Side-chain changes in a nanobody designed against a PqqD family protein

The target was a bacterial protein of the PqqD family, possibly a single domain of it. Its site combined helical residues (Lys15, Ser74 to Gly76, Val79, Phe96, His100, Arg105, Glu106, Val109, Ala110, Gln113 and Phe114) with loop residues (Asp73 and Gln101 to Glu103). All structures were modelled, and every gain, loss or tie in binding was computed rather than measured.

Target sequence: MKFLNKYSSTSQLTKRQALTLIPVKNIESSEEILNSGVVVIRYPVTMRPWIAKWIQRFKEPSPQIGSRKLQLDSLGTEVWKMIDGKRSVRDIVDTFAETHQLEGREAEVAVTQFLRNLGKRGLIGLQG

Starting nanobody sequence: EVQLVESGGGLVQAGGSLRLSCVASGITSLSKNMAWYRQPPGNERDWVATILESYTIYADSVKGRFTVSRDNAKNTLYLQMNSLEPEDTATYYCWDKNRKIWGQGTLVTVSS

Residues were numbered sequentially along each chain, not by an antibody scheme. In the starting model, the nanobody's Thr50 (CDR2) and Lys97 (CDR3) both engaged target Glu106, while Tyr55 (CDR2) lay against target Leu75. From the framework, Tyr37 hydrogen-bonded to target Glu103, Asp46 formed a salt bridge with target Arg105, and Trp47 rested on the target's Arg105, Glu106 and Val109. All changes were made in the nanobody, and each variant was built from and compared with the best design so far, the incumbent.

The first variant, with asparagine in place of Thr50 and methionine in place of Tyr58, was strongly disfavored by the calculation. In CDR2, Thr50 had packed against and hydrogen-bonded to target Glu106, whereas Tyr58 had only grazed target Val109. The variant could not be placed reliably on the target, so its contacts were unknown and neither change could be singled out.

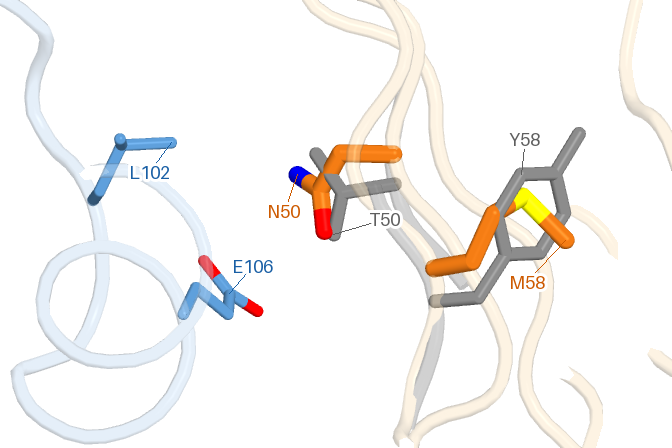
Asparagine in place of Thr50 and methionine in place of Tyr58 near target Leu102 and Glu106, with old side chains gray, new ones orange and target residues blue. Here and below, any dashes link polar atoms that lie close in one sampled model; the discussion ignores those that don't recur across predictions.

Tyrosine in place of Leu52, together with leucine in place of Lys97, was predicted to destabilize the complex severely. Leu52, in CDR2, had lightly touched the target's Leu75, His100 and Leu102, and Lys97 had packed on target Leu102 while forming a salt bridge with Glu106. Leucine could not supply that charge, but no dependable pose emerged to show which change mattered.

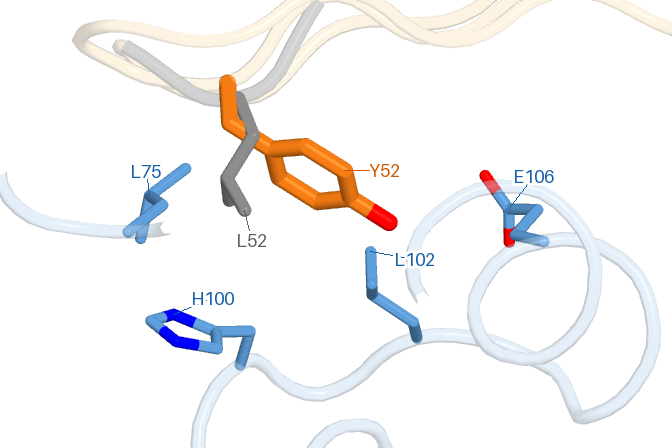
Tyrosine in place of Leu52, laid onto the incumbent's pose, with target Leu75, His100, Leu102 and Glu106.

With arginine in place of Tyr55 and glutamine in place of Lys97, predicted binding was essentially unchanged. Arg55 traded packing on target Leu75 for a salt bridge with target Asp73, and the nanobody's Glu53 took up contact with Leu75. Gln97 gave up the salt bridge to target Glu106 and hydrogen-bonded to the backbone of target Gln101. One ion pair may have compensated for the other, and the starting design remained the incumbent.

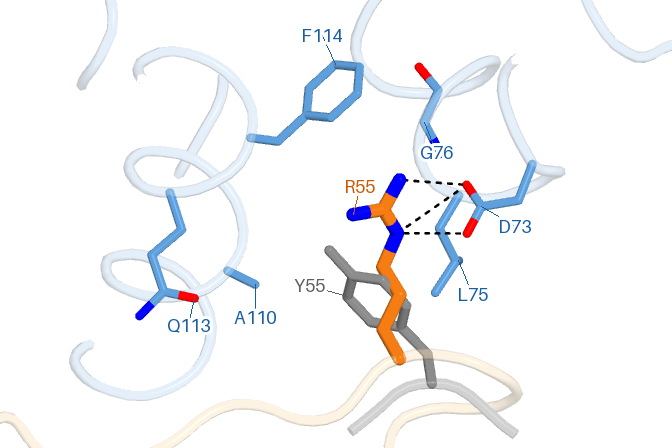
Arginine in place of Tyr55, with target Asp73, Leu75, Ala110 and Phe114.

The calculation was indifferent to isoleucine in place of Asn98. Either side chain at this CDR3 position merely brushed target Gln101. Elsewhere, new hydrogen bonds to the target's His100 backbone and Gln113 came with the loss of the bond to Glu103 and some packing on Glu106. The change was not kept.

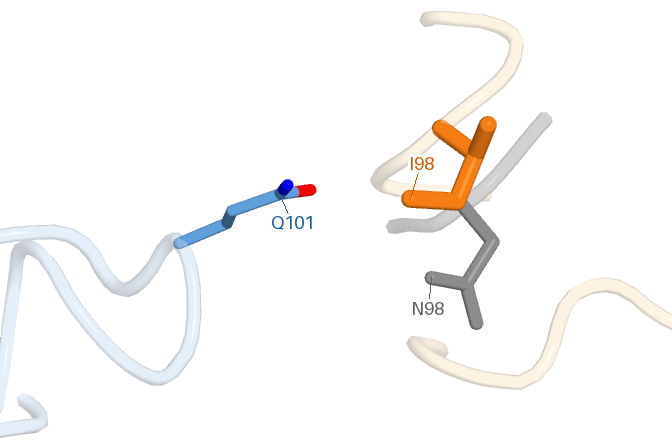
Isoleucine in place of Asn98, beside target Gln101.

A variant carrying aspartate in place of Leu52 and histidine in place of Lys97 was expected to be a far weaker binder. It yielded no credible pose. Aspartate would have brought a charge near the target's nonpolar Leu75 and Leu102, while histidine, shorter than lysine and mostly neutral, was a poor candidate for the salt bridge to target Glu106. Either could have contributed.

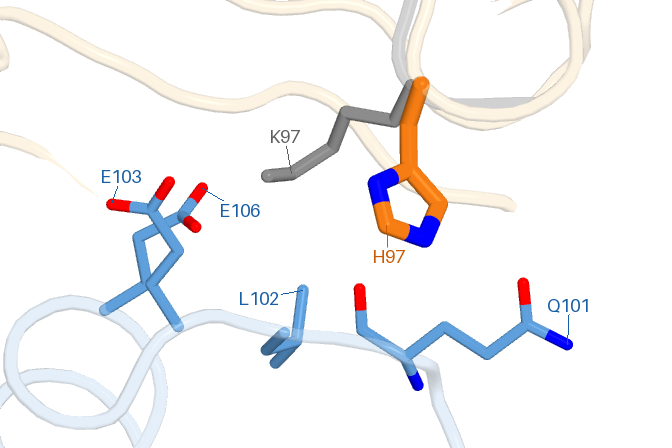
Histidine in place of Lys97, laid onto the incumbent's pose, with target Gln101, Leu102, Glu103 and Glu106.

Serine in place of Asn33, combined with tyrosine in place of Lys97, was disfavored by the calculation. Position 33, in CDR1, stayed in marginal contact with target His100. Tyr97 packed on the target's Leu102 and Glu106 but offered the glutamate only a neutral hydrogen bond. The nanobody's Thr50 lost its hold on Glu106, and Tyr37 turned from target Glu103 to Glu106, an arrangement that apparently served these acids less well.

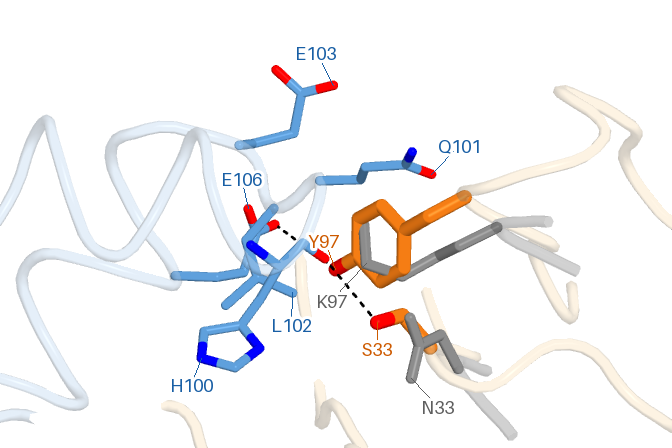
Tyrosine in place of Lys97 and serine in place of Asn33, with target His100, Leu102, Glu103 and Glu106.

Phenylalanine in place of Ala35 and serine in place of Thr50 were together predicted to destabilize the complex. In CDR1, Phe35 packed against the target's Leu102 and Glu106, which alanine had scarcely reached, but Ser50 kept neither the threonine's hydrogen bond nor its packing on Glu106. The nanobody's Tyr37 again left target Glu103 for Glu106. New hydrogen bonds to the target's Ser74 and Gln113 evidently did not offset the cost.

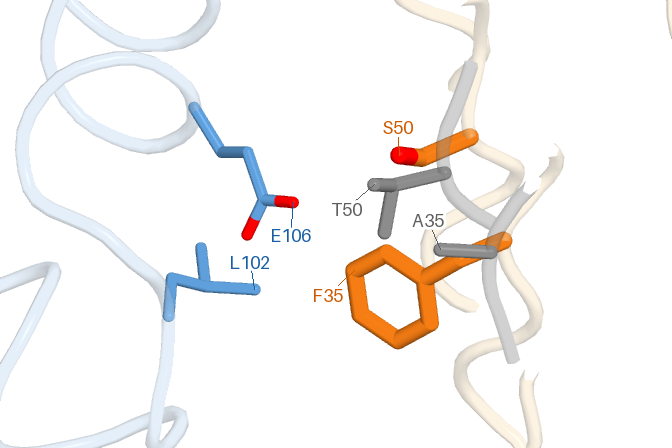
Phenylalanine in place of Ala35 and serine in place of Thr50, with target Leu102 and Glu106.

Glycine in place of Tyr55, with arginine in place of Lys97, was favored by the calculation, and this variant became the incumbent. Gly55 surrendered nearly all contact with target Leu75. Arg97, with its broad guanidinium group, formed salt bridges with both Glu103 and Glu106 of the target, where lysine had paired only with Glu106. Hydrogen bonds also appeared to the target's His100 backbone and Gln113, although Tyr37 of the nanobody released Glu103. The wider charge pairing was a plausible cause, but the changes were not separated.

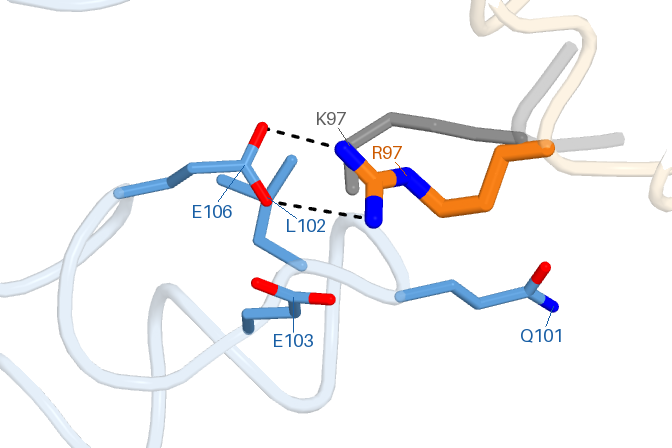
Arginine in place of Lys97, with target Gln101, Leu102, Glu103 and Glu106.

Histidine in place of Arg97 gave what was expected to be a weaker binder. It packed on target Leu102 and hydrogen-bonded to Glu106, but the arginine's salt bridges were gone. The nanobody's Lys100 picked up target Glu103, while its Asp46 lost target Arg105. Made alone, this change suggested that a long cation suited the acidic patch better than a neutral ring.

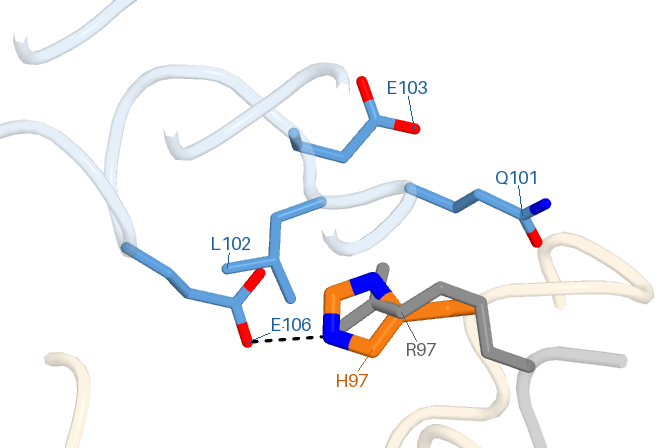
Histidine in place of Arg97, with target Gln101, Leu102, Glu103 and Glu106.

Isoleucine in place of Asn98, now on the Arg97 background, left the predicted stability about level. Contact with target Gln101 stayed marginal, as suited a position at the rim of the interface, and asparagine was retained.

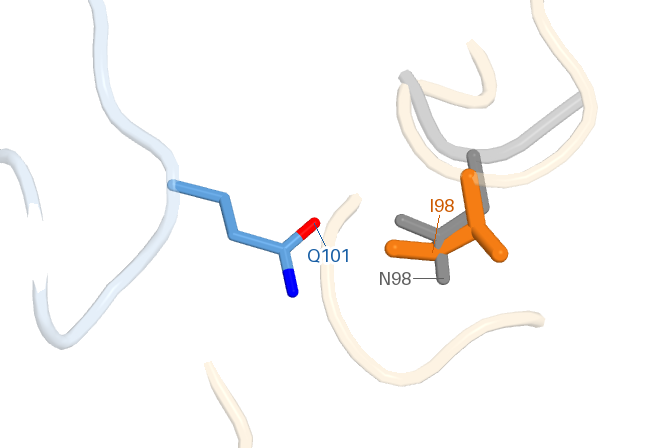
Isoleucine in place of Asn98 on the Arg97 background, beside target Gln101.

Asparagine in place of Ser54 and leucine in place of Gly55 were predicted to stabilize the complex, and both were carried forward. Ser54, in CDR2, had skimmed the target's Ser74, Leu75 and His100, and Asn54 made no persistent contact. Leu55 restored nonpolar packing on target Leu75. The pose also shifted, returning the nanobody's Tyr37 to target Glu103 and its Trp47 to target Arg105 at the expense of some other contacts. The gain could therefore have reflected this reseating as well as the leucine.

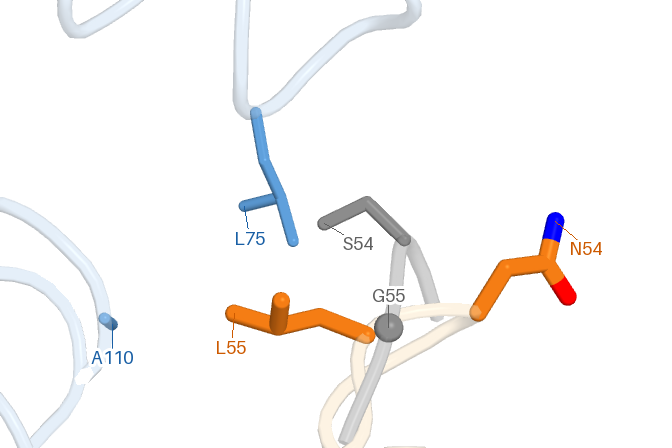
Leucine in place of Gly55 and asparagine in place of Ser54, with the old binder laid onto the new pose beside target Leu75 and Ala110.

The calculation disfavored glycine in place of Glu53 paired with arginine in place of Leu55. In CDR2, Glu53 had hydrogen-bonded to target Ser74 and packed on Leu75, and glycine did neither. Arg55 kept contact with target Leu75 and added a salt bridge to Asp73, while the nanobody's Ile57 came off target Glu106. The new ion pair was apparently insufficient, though the loss could not be assigned to one change.

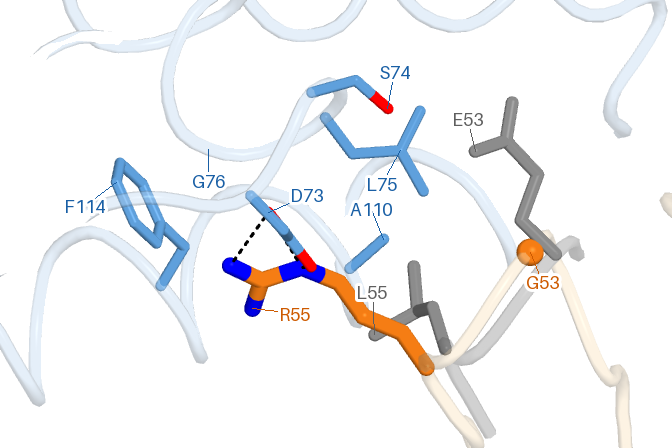
Arginine in place of Leu55 and glycine in place of Glu53, with target Asp73, Ser74, Leu75 and Phe114.

Glutamine in place of Thr50 was predicted to destabilize the complex greatly. Threonine had hydrogen-bonded to target Glu106, and although glutamine could in principle do the same, no trustworthy pose was found. Together with the earlier asparagine variant, this suggested that an amide was ill suited to the position, for reasons the contacts could not reveal.

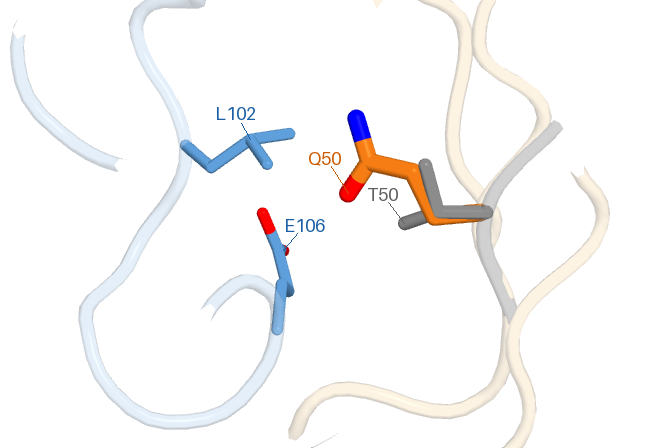
Glutamine in place of Thr50, with target Leu102 and Glu106.

With tyrosine in place of Leu55 and lysine in place of Arg97, the nanobody was expected to be a much weaker binder. Tyr55 still packed on target Leu75, and Lys97 kept the target's Leu102 and Glu106 but lost the packing that arginine had by then established on Gln101. Nanobody residues Asn33, Tyr37 and Leu52 also lost contacts with the target's His100, Glu103 and Phe96, respectively. These scattered losses only partly explained so large a drop.

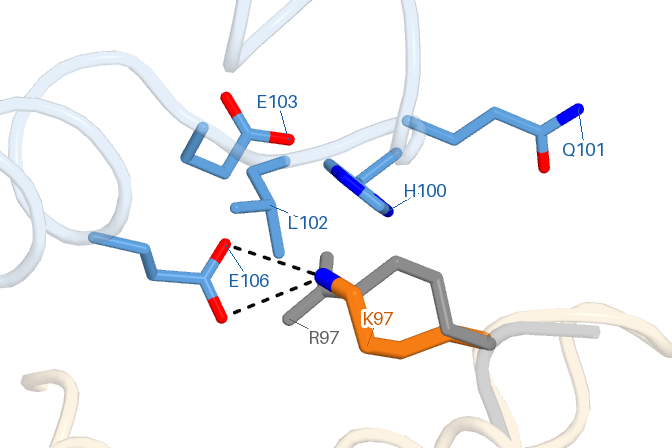
Lysine in place of Arg97, with target His100, Gln101, Leu102, Glu103 and Glu106.

Tryptophan in place of Leu55 was predicted to stabilize the complex, and it entered the incumbent. Leucine had packed only on target Leu75, whereas the indole lay against the target's Asp73, Leu75, Gly76, Phe96, Ala110 and Phe114 and hydrogen-bonded to Asp73. The nanobody's Ile57 lost its packing on target Glu106. This isolated change pointed to a largely nonpolar pocket with an acidic edge, well matched by a broad ring bearing a hydrogen-bond donor.

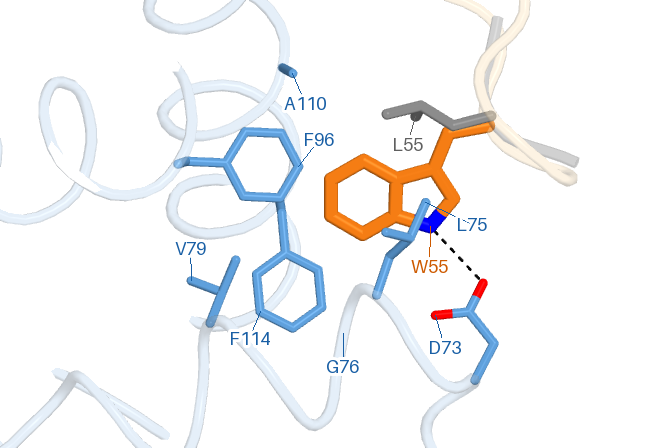
Tryptophan in place of Leu55, with target Asp73, Leu75, Gly76, Phe96, Ala110 and Phe114.

Phenylalanine in place of Thr50 was neither favored nor disfavored by the calculation, and threonine stayed. The ring replaced the hydrogen bond to target Glu106 with packing on Leu102 and Glu106, while the nanobody's Trp47 and Trp55 lost touch with target Arg105 and Gly76, respectively. On this background, nonpolar contact could apparently stand in for the hydrogen bond, so size alone was unlikely to explain the glutamine result.

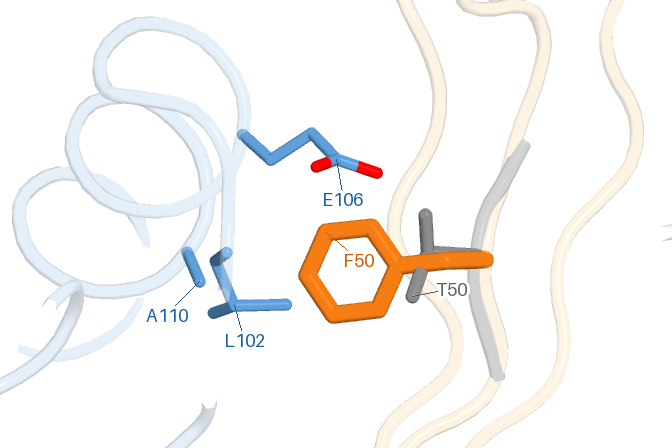
Phenylalanine in place of Thr50, with target Leu102, Glu106 and Ala110.

Isoleucine in place of both Leu52 and Trp55 was heavily disfavored by the calculation. Ile52 kept the target's Leu75 and His100 but exchanged Phe96 for Leu102. Ile55 reached only target Asp73 and Leu75, without the hydrogen bond, and the nanobody's Glu53 lost its contacts as well. Emptying the pocket was the likeliest cause, although the change at position 52 may have added to it.

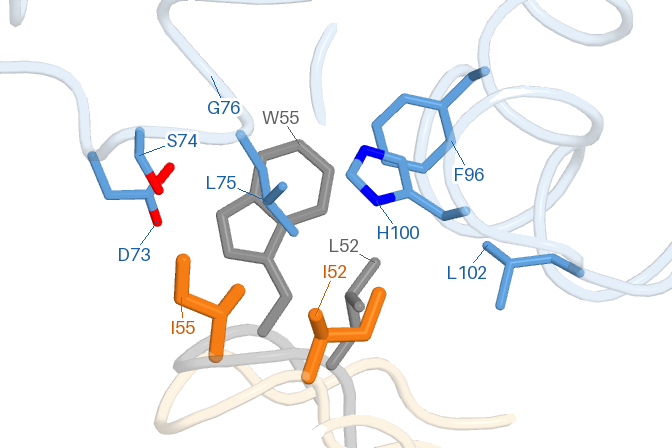
Isoleucine in place of Trp55 and Leu52, with target Asp73, Leu75, Phe96, His100 and Leu102.

Glycine in place of Glu53, with lysine in place of Arg97, left predicted binding much as it was and was not adopted. Gly53 gave up the target's Ser74 and Leu75, and Lys97 lost target Gln101 but preserved the packing on Leu102 and the salt bridge to Glu106. Each change had previously appeared in a disfavored pair, suggesting either that the accompanying changes at position 55 had been responsible or that Trp55 made the interface more forgiving.

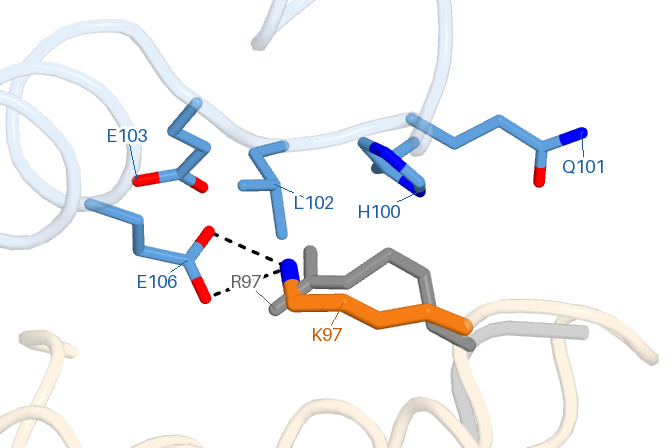
Lysine in place of Arg97 on the Trp55 background, with target Gln101, Leu102, Glu103 and Glu106.

The best design overall carried asparagine in place of Ser54, tryptophan in place of Tyr55 and arginine in place of Lys97. It was expected to be a far stronger binder than the starting nanobody, and its interface was modelled with confidence. In that model, Asn54 also hydrogen-bonded to target Asp73, and the nanobody's Asp60 formed a salt bridge with target Lys15.

Final nanobody sequence: EVQLVESGGGLVQAGGSLRLSCVASGITSLSKNMAWYRQPPGNERDWVATILENWTIYADSVKGRFTVSRDNAKNTLYLQMNSLEPEDTATYYCWDRNRKIWGQGTLVTVSS

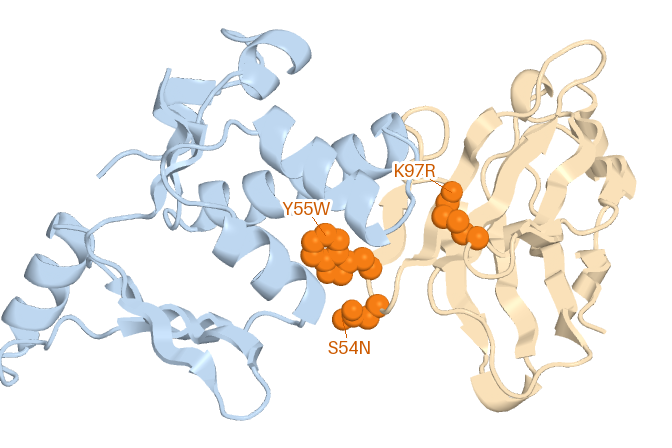
The final complex, with the target pale blue, the nanobody pale orange and the side chains that differ from the start shown as orange spheres.

Taken together, the predictions favored tryptophan at nanobody position 55, filling the target pocket lined by Leu75, Phe96, Ala110 and Phe114 and bonding to Asp73. At position 97 they favored a long cation facing target Glu106, with arginine preferred to histidine and lysine tolerated alongside Trp55. Threonine or phenylalanine suited position 50. Leucine was the safest choice at position 52, although its replacements were never tested alone. Framework residues Tyr37, Asp46 and Trp47 supported the interface around the target's Glu103, Arg105 and Val109, while position 98, and position 53 once Trp55 was present, appeared permissive. The calculations argued against amides at position 50, neutral rings at position 97, and giving up the indole at position 55 for a smaller aliphatic side chain.